Scientist: The target is a DUF3892 domain-containing protein from Leucobacter: MMSIEITHVRYGSTPKSEQTISQVQWRDTASNASGEMGKHALIVWLESQKGAAFVGDGAARSSVDVVQASPKYVRARGSAAGAATLTELPEF

The starting binder is a nanobody, numbered sequentially along its chain: EVQLVESGGGQVETGGSLRLSCQASGSTDNVFFYAWFRQRPGKEREFVATIIFDGSSTTYGSSVKGRFTISRDNAKSTVYLQMNSLKPEDTAVYYCYAFTASSGSWGQGTQVTVSS

The predicted pose of the binder on its target:
Amino acid sequence: MMSIEITHVRYGSTPKSEQTISQVQWRDTASNASGEMGKHALIVWLESQKGAAFVGDGAARSSVDVVQASPKYVRARGSAAGAATLTELPEF
Amino acid sequence: EVQLVESGGGQVETGGSLRLSCQASGSTDNVFFYAWFRQRPGKEREFVATIIFDGSSTTYGSSVKGRFTISRDNAKSTVYLQMNSLKPEDTAVYYCYAFTASSGSWGQGTQVTVSS
């Protein structure tokens, strides 16, 4: 199963939070391709369960999951102390 | 594995339009999204546009937003890039890209040259 790394976030409104992320930058580490993706496209892709997304590296690496809210949003979920989060990523 | 073949490149005057095509074949049911990238002379390959597999969402790089439109025809397994209001800065080799569960696949590219 192939994963993308989420490397940057853009917020569509305030306050800056997981709920207000509107776009991400992603990287395909296998091919070094990188691009942008809107929240909707990312949610559809994650819900398809054909691929995965993550943030951070090593022990801090967190999976990115869809939160089933109204409206839906994405959240990084890791178990380690200091696990990476989406809101810690640089903006673009 | 997905194979991608681009076409539709050529030379066009500033302000003109071109439509690029990308024919996909092979395991296309495994594609999460298609994208166009470009490589301008002396530059690294850069993102242009993405379309999700079901056509429901598109994203554009800031330098092309409002001028370029990515679309797809699922029945023909074809992804398009409509390029309007072309500028000399759009001169590049344009690459089609497919992102699958197992790998990313690249086409061989098609040259677009915009003359002033």

Where do they meet?

Colleague: The site spans target strands, including Met2, Trp26, Asp28 and Ala33 through Gly38, and a helical face carrying Ala41, Val44 and Trp45. All three binder CDR loops take part, as do framework residues Phe37, Phe47 and Trp106. Every structure and outcome here is a computed prediction, with nothing measured in an assay.

Scientist: The first trial puts methionine in place of Ile52, in the binder's CDR2, which rests against target Ala41 and Val44. Should I expect binding to stay intact or change?

Colleague: Expect a change for the worse, so the starting design remains the current lead. The variant has no reliable pose, but a longer, more flexible chain may fit this helical surface less snugly.

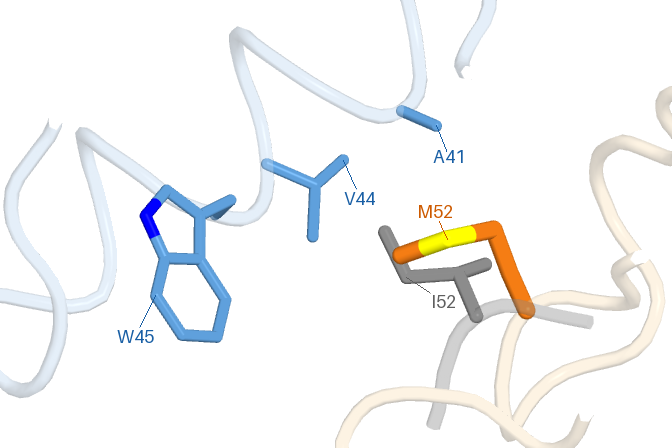
Methionine in place of Ile52 near target Ala41, Val44 and Trp45, with the old side chain gray, the new one orange and target residues blue. In every panel, a dashed line is a polar contact in that particular model; the text counts only contacts that most of the models share.

Scientist: Binder Thr59, also in CDR2, lies against target Glu36 and Met37 and hydrogen-bonds to the Gly38 backbone. How does isoleucine in its place fare?

Colleague: It is predicted to fare worse. Its contacts are uncertain, but isoleucine keeps threonine's branching without the hydroxyl, so losing that hydrogen bond is a plausible cause.

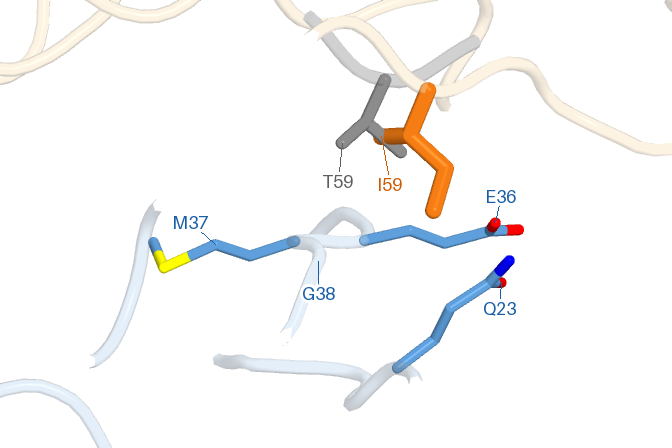
Isoleucine in place of Thr59, near target Glu36, Met37 and Gly38.

Scientist: In CDR3, Phe99 contacts target Met2, Ile4, Asp28 and Trp45. Is tyrosine in its place expected to enhance or reduce affinity?

Colleague: It is expected to do neither, and is not kept. Tyrosine retains most of the packing and hydrogen-bonds to the target's Met2 backbone, while binder Trp106 gains a hydrogen bond to the backbone of target Ser31. These bonds may only repay the cost of taking polar groups out of water.

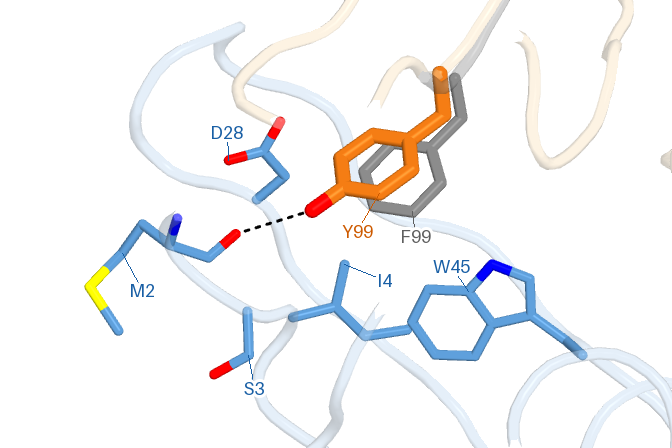
Tyrosine in place of Phe99, near target Met2, Ile4, Asp28 and Trp45.

Scientist: Does leucine in place of Ile52, the binder residue on target Ala41 and Val44, cost us anything?

Colleague: No cost is predicted, and the current lead stays. The pose is uncertain, though a hydrophobic side chain of the same size could plausibly cover the same patch.

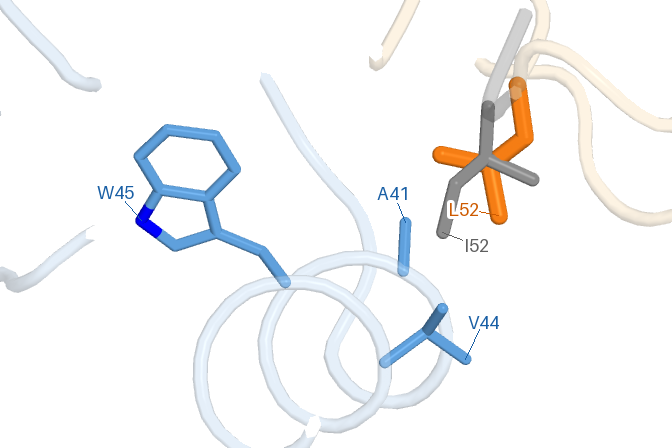
Leucine in place of Ile52, near target Ala41, Val44 and Trp45.

Scientist: Thr100 in CDR3 only grazes target Met2. Should I expect aspartate in its place to alter binding?

Colleague: Expect binding to stay about the same, so threonine is retained. Aspartate also just brushes Met2, probably too far toward the edge for its charge to matter.

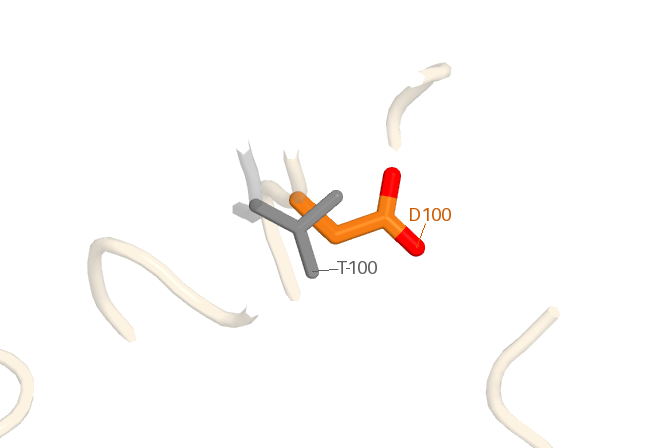
Aspartate in place of Thr100, with no target residue close enough to be drawn.

Scientist: Phe33 in CDR1 sits against target Trp26 and Met37. How does tryptophan in its place compare with the current lead?

Colleague: It fares worse in the prediction. No dependable pose emerges, but the larger double ring may crowd a space that suits phenylalanine.

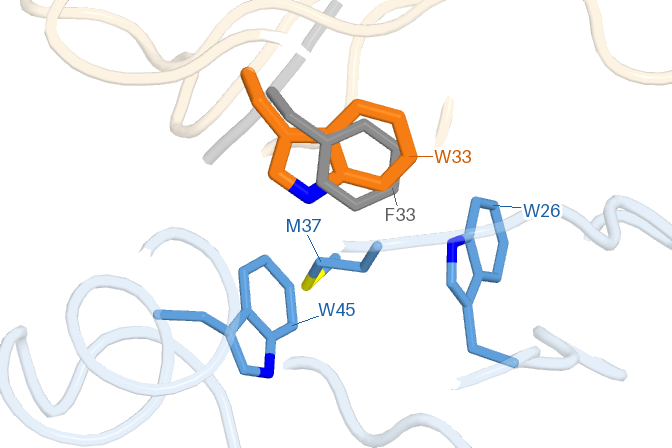
Tryptophan in place of Phe33, near target Trp26, Met37 and Trp45.

Scientist: Ser103 in CDR3 scarcely reaches target Met2. Would isoleucine in its place raise or lower the expected affinity?

Colleague: Neither is expected, and serine stays. The variant's placement is unresolved, so nothing shows that the added hydrophobic surface finds a partner.

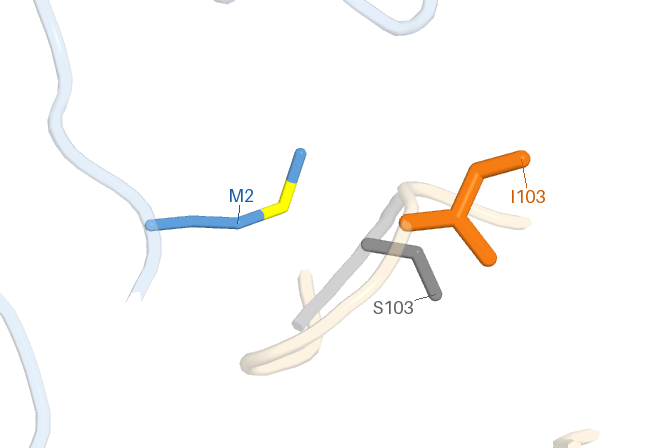
Isoleucine in place of Ser103, near target Met2.

Scientist: Tyr97 in CDR3 hydrogen-bonds to target Asp28 and leans on target Ala33. Does glycine in its place cost anything?

Colleague: Yes, predicted binding weakens. There is no trustworthy pose, but glycine has no side chain for either contact and may also loosen the base of the loop.

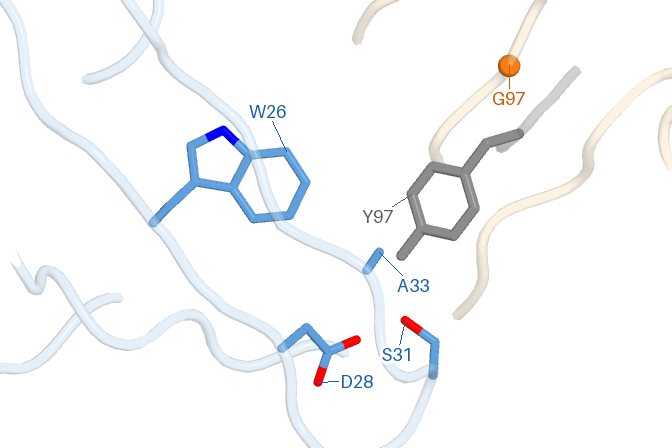
Glycine in place of Tyr97, near target Trp26, Asp28, Ser31 and Ala33.

Scientist: Take tyrosine in place of Thr59, where the binder meets target Glu36, Met37 and the Gly38 backbone. Should I expect a change?

Colleague: Yes, a predicted change for the worse. The geometry is uncertain, but tyrosine's hydroxyl sits at the far end of a bulky ring, probably too far out to stand in for threonine's.

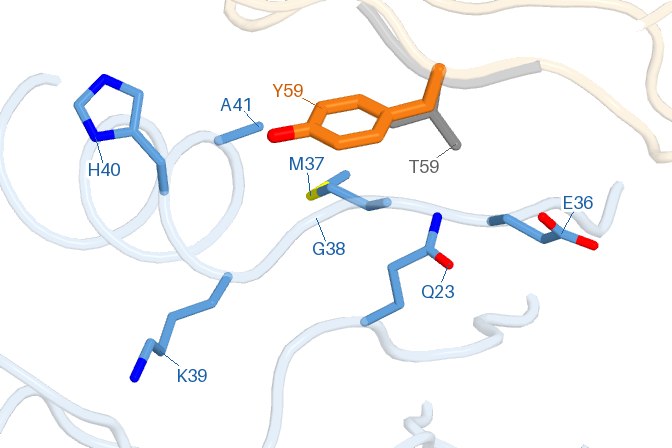
Tyrosine in place of Thr59, near target Gln23 and Glu36 through Ala41.

Scientist: How does the binder fare with lysine in place of Tyr97, which bonds to target Asp28 and touches target Ala33?

Colleague: It is predicted to fare far better, and becomes the current lead. Lysine keeps the Ala33 contact without the hydrogen bond. Binder Phe32 and Phe33 both gain target Met2, and binder Phe99 trades target Ile4 and Trp45 for Trp26. Unlike glycine, lysine can still pack here, and its slimmer chain may let the surrounding rings settle differently. Its positive charge might also suit nearby Asp28, although no salt bridge appears.

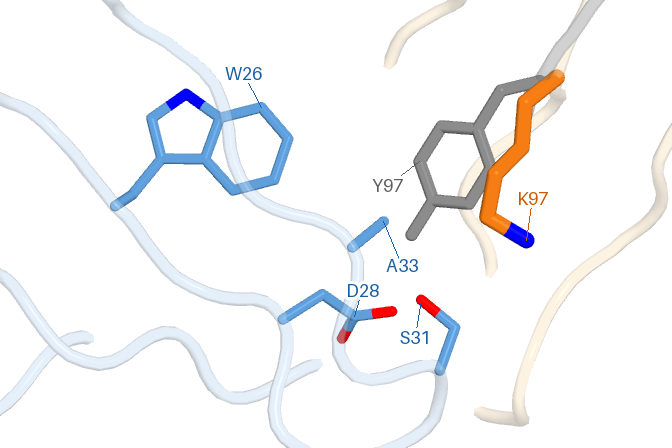
Lysine in place of Tyr97, near target Trp26, Asp28, Ser31 and Ala33.

Scientist: With Lys97 carried forward, binder Phe33 touches target Met2, Trp26 and Met37. Is leucine in its place expected to be affinity-enhancing or affinity-reducing?

Colleague: It is expected to be strongly reducing. Its contacts cannot be assigned, but since both smaller leucine and larger tryptophan lose ground, this spot seems to favor phenylalanine's size and flat shape.

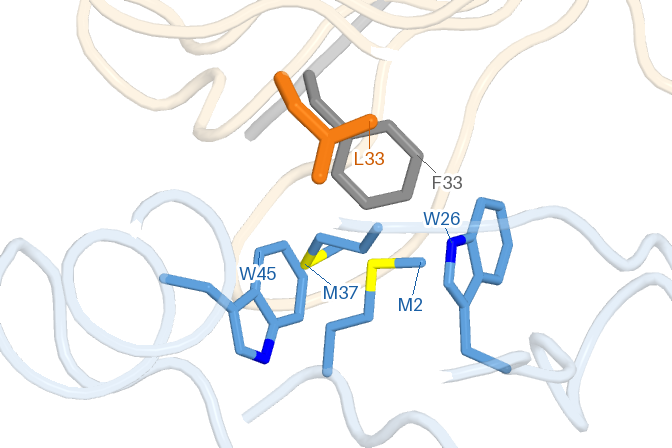
Leucine in place of Phe33, near target Met2, Trp26, Met37 and Trp45.

Scientist: Binder Thr59 still lies along target Glu36 and Met37, bonded to the Gly38 backbone. Is there a cost to asparagine in its place?

Colleague: Yes, a large predicted loss, with no settled pose. Asparagine can form hydrogen bonds, but its reach and shape differ. Taken with isoleucine and tyrosine, this suggests the strand favors a hydroxyl on a short side chain.

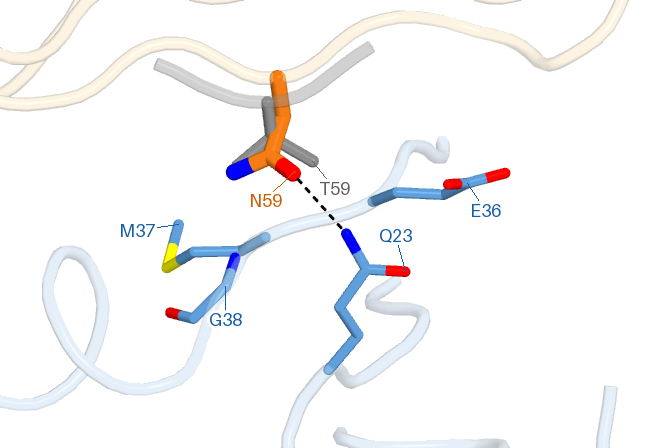
Asparagine in place of Thr59, near target Glu36, Met37 and Gly38.

Scientist: In the current lead, Ile52 contacts target Ala41, Val44 and Trp45. Would tyrosine in its place leave binding intact or change it?

Colleague: The prediction is a change much for the worse. The variant cannot be placed reliably, but a long, rigid ring may not fit against the helix where isoleucine or leucine can.

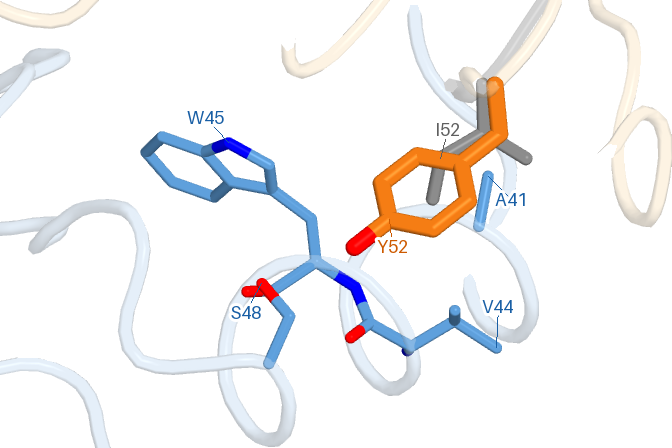
Tyrosine in place of Ile52, laid onto the earlier design's pose near target Ala41, Val44, Trp45 and Ser48.

Scientist: Ser57 in CDR2 rests on target Ala41. How does alanine in its place fare?

Colleague: It is predicted to fare better, and joins Lys97 in the current lead. Alanine touches the same Ala41, so no new partner explains the gain. A methyl group probably suits that small nonpolar surface better than a hydroxyl does.

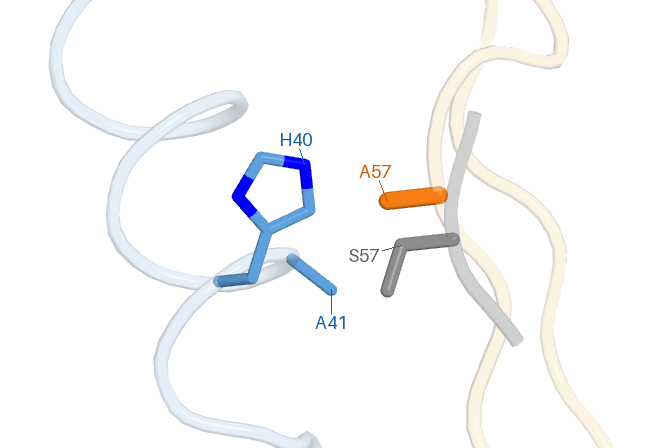
Alanine in place of Ser57, near target His40 and Ala41.

Scientist: Its binder neighbor Ser56 only skims target His40 and Val44. Is aspartate in place of Ser56 expected to enhance or reduce affinity?

Colleague: It is expected to enhance it greatly, and is carried into the current lead. Aspartate itself still hardly touches those residues. Around it, binder Ala57 gains target Val44, and binder Phe53 gains target Trp45, as does binder Ile52, whose contact there comes and goes between designs. Binder Phe33 loses target Met37. Aspartate may favor a CDR2 shape that lies closer to the helix, but its own contacts do not explain the gain.

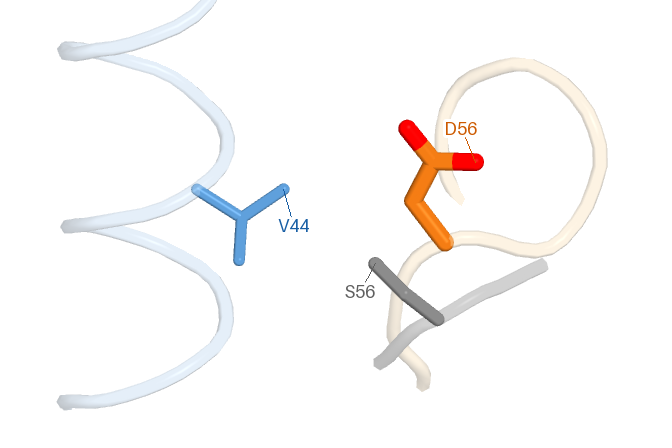
Aspartate in place of Ser56, near target Val44.

Scientist: Binder Phe99 now sits among target Met2, Trp26, Asp28 and Ala33. Does glutamate in its place cost us binding?

Colleague: Yes, a great deal is predicted to be lost. No reliable structure shows why, but glutamate removes the ring that phenylalanine and tyrosine share, and would bring a negative charge into a largely nonpolar patch beside the target's acidic Asp28.

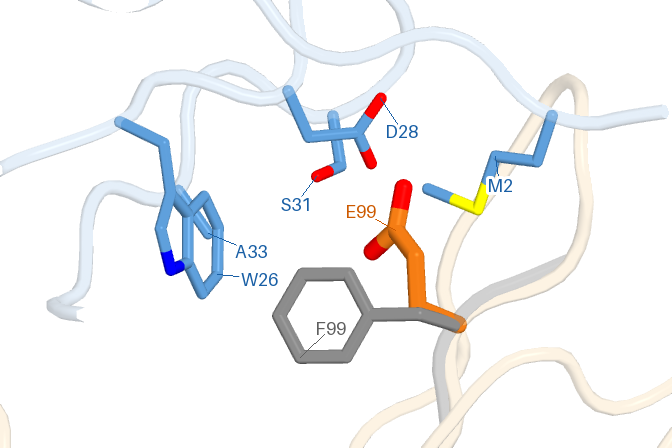
Glutamate in place of Phe99, laid onto the earlier design's pose near target Met2, Trp26, Asp28 and Ala33.

Scientist: Ser102 in CDR3 makes glancing contact with target Asp28 and Ala30. Should I expect alanine in its place to change binding?

Colleague: Expect binding to stay intact, with the current lead unchanged. Alanine's contacts are just as slight, so the hydroxyl probably matters little here.

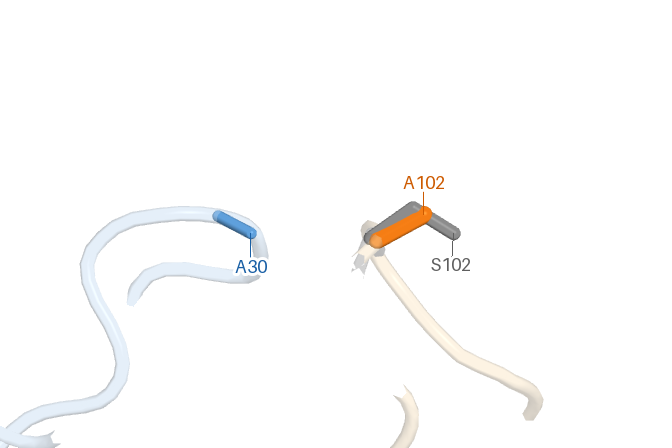
Alanine in place of Ser102, near target Ala30.

Scientist: How does the binder fare with arginine in place of Ile52, which covers target Ala41, Val44 and Trp45?

Colleague: It is predicted to fare far worse. The pose is in doubt, but a long, charged side chain is probably a poor match for this hydrophobic patch.

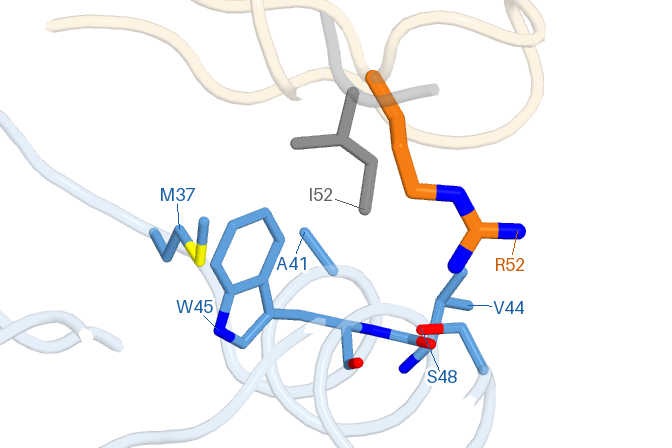
Arginine in place of Ile52, laid onto the earlier design's pose near target Ala41, Val44 and Trp45.

Scientist: Which design comes out best overall?

Colleague: The one with aspartate in place of Ser56, alanine in place of Ser57 and lysine in place of Tyr97. It is predicted to bind far better than the start, with a confidently modelled interface. Its sequence is: EVQLVESGGGQVETGGSLRLSCQASGSTDNVFFYAWFRQRPGKEREFVATIIFDGDATTYGSSVKGRFTISRDNAKSTVYLQMNSLKPEDTAVYYCKAFTASSGSWGQGTQVTVSS

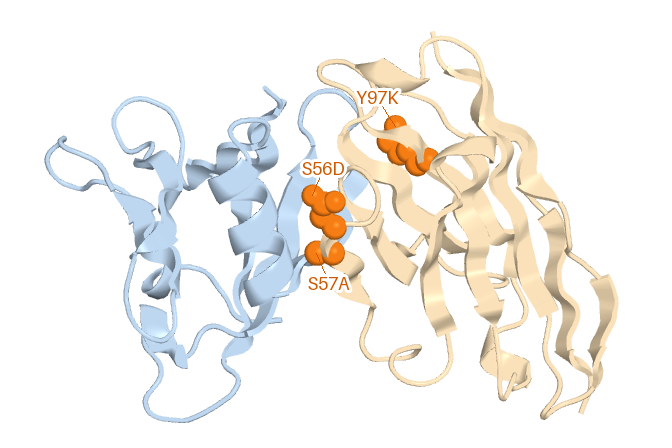
The whole final complex, with the target pale blue, the binder pale orange and the side chains that differ from the start as orange spheres.

Scientist: So what does this target want from a binder?

Colleague: The predictions favor closely fitted hydrophobic cover. On the target's Ala41, Val44 and Trp45, that means a compact aliphatic residue at binder position 52, isoleucine or perhaps leucine, supported by binder Phe53 and Ala57, with Asp56 at the rim. Around target Met2 and Trp26, they favor single aromatic rings: phenylalanine at binder position 33, and phenylalanine or possibly tyrosine at 99. Binder Phe32 spans target Met2 and Trp45, though no substitution tests it.

Along the target strand from Ala33 to Gly38, they favor lysine at binder position 97 and threonine at 59, with its hydrogen bond to the target backbone, while framework Phe37 and Phe47 cover the stretch between. They argue against long or bulky side chains at binder position 52, resizing 33, replacing Thr59, glycine at 97 and an acid at 99. The substitutions at the binder's peripheral positions 100, 102 and 103 make little predicted difference.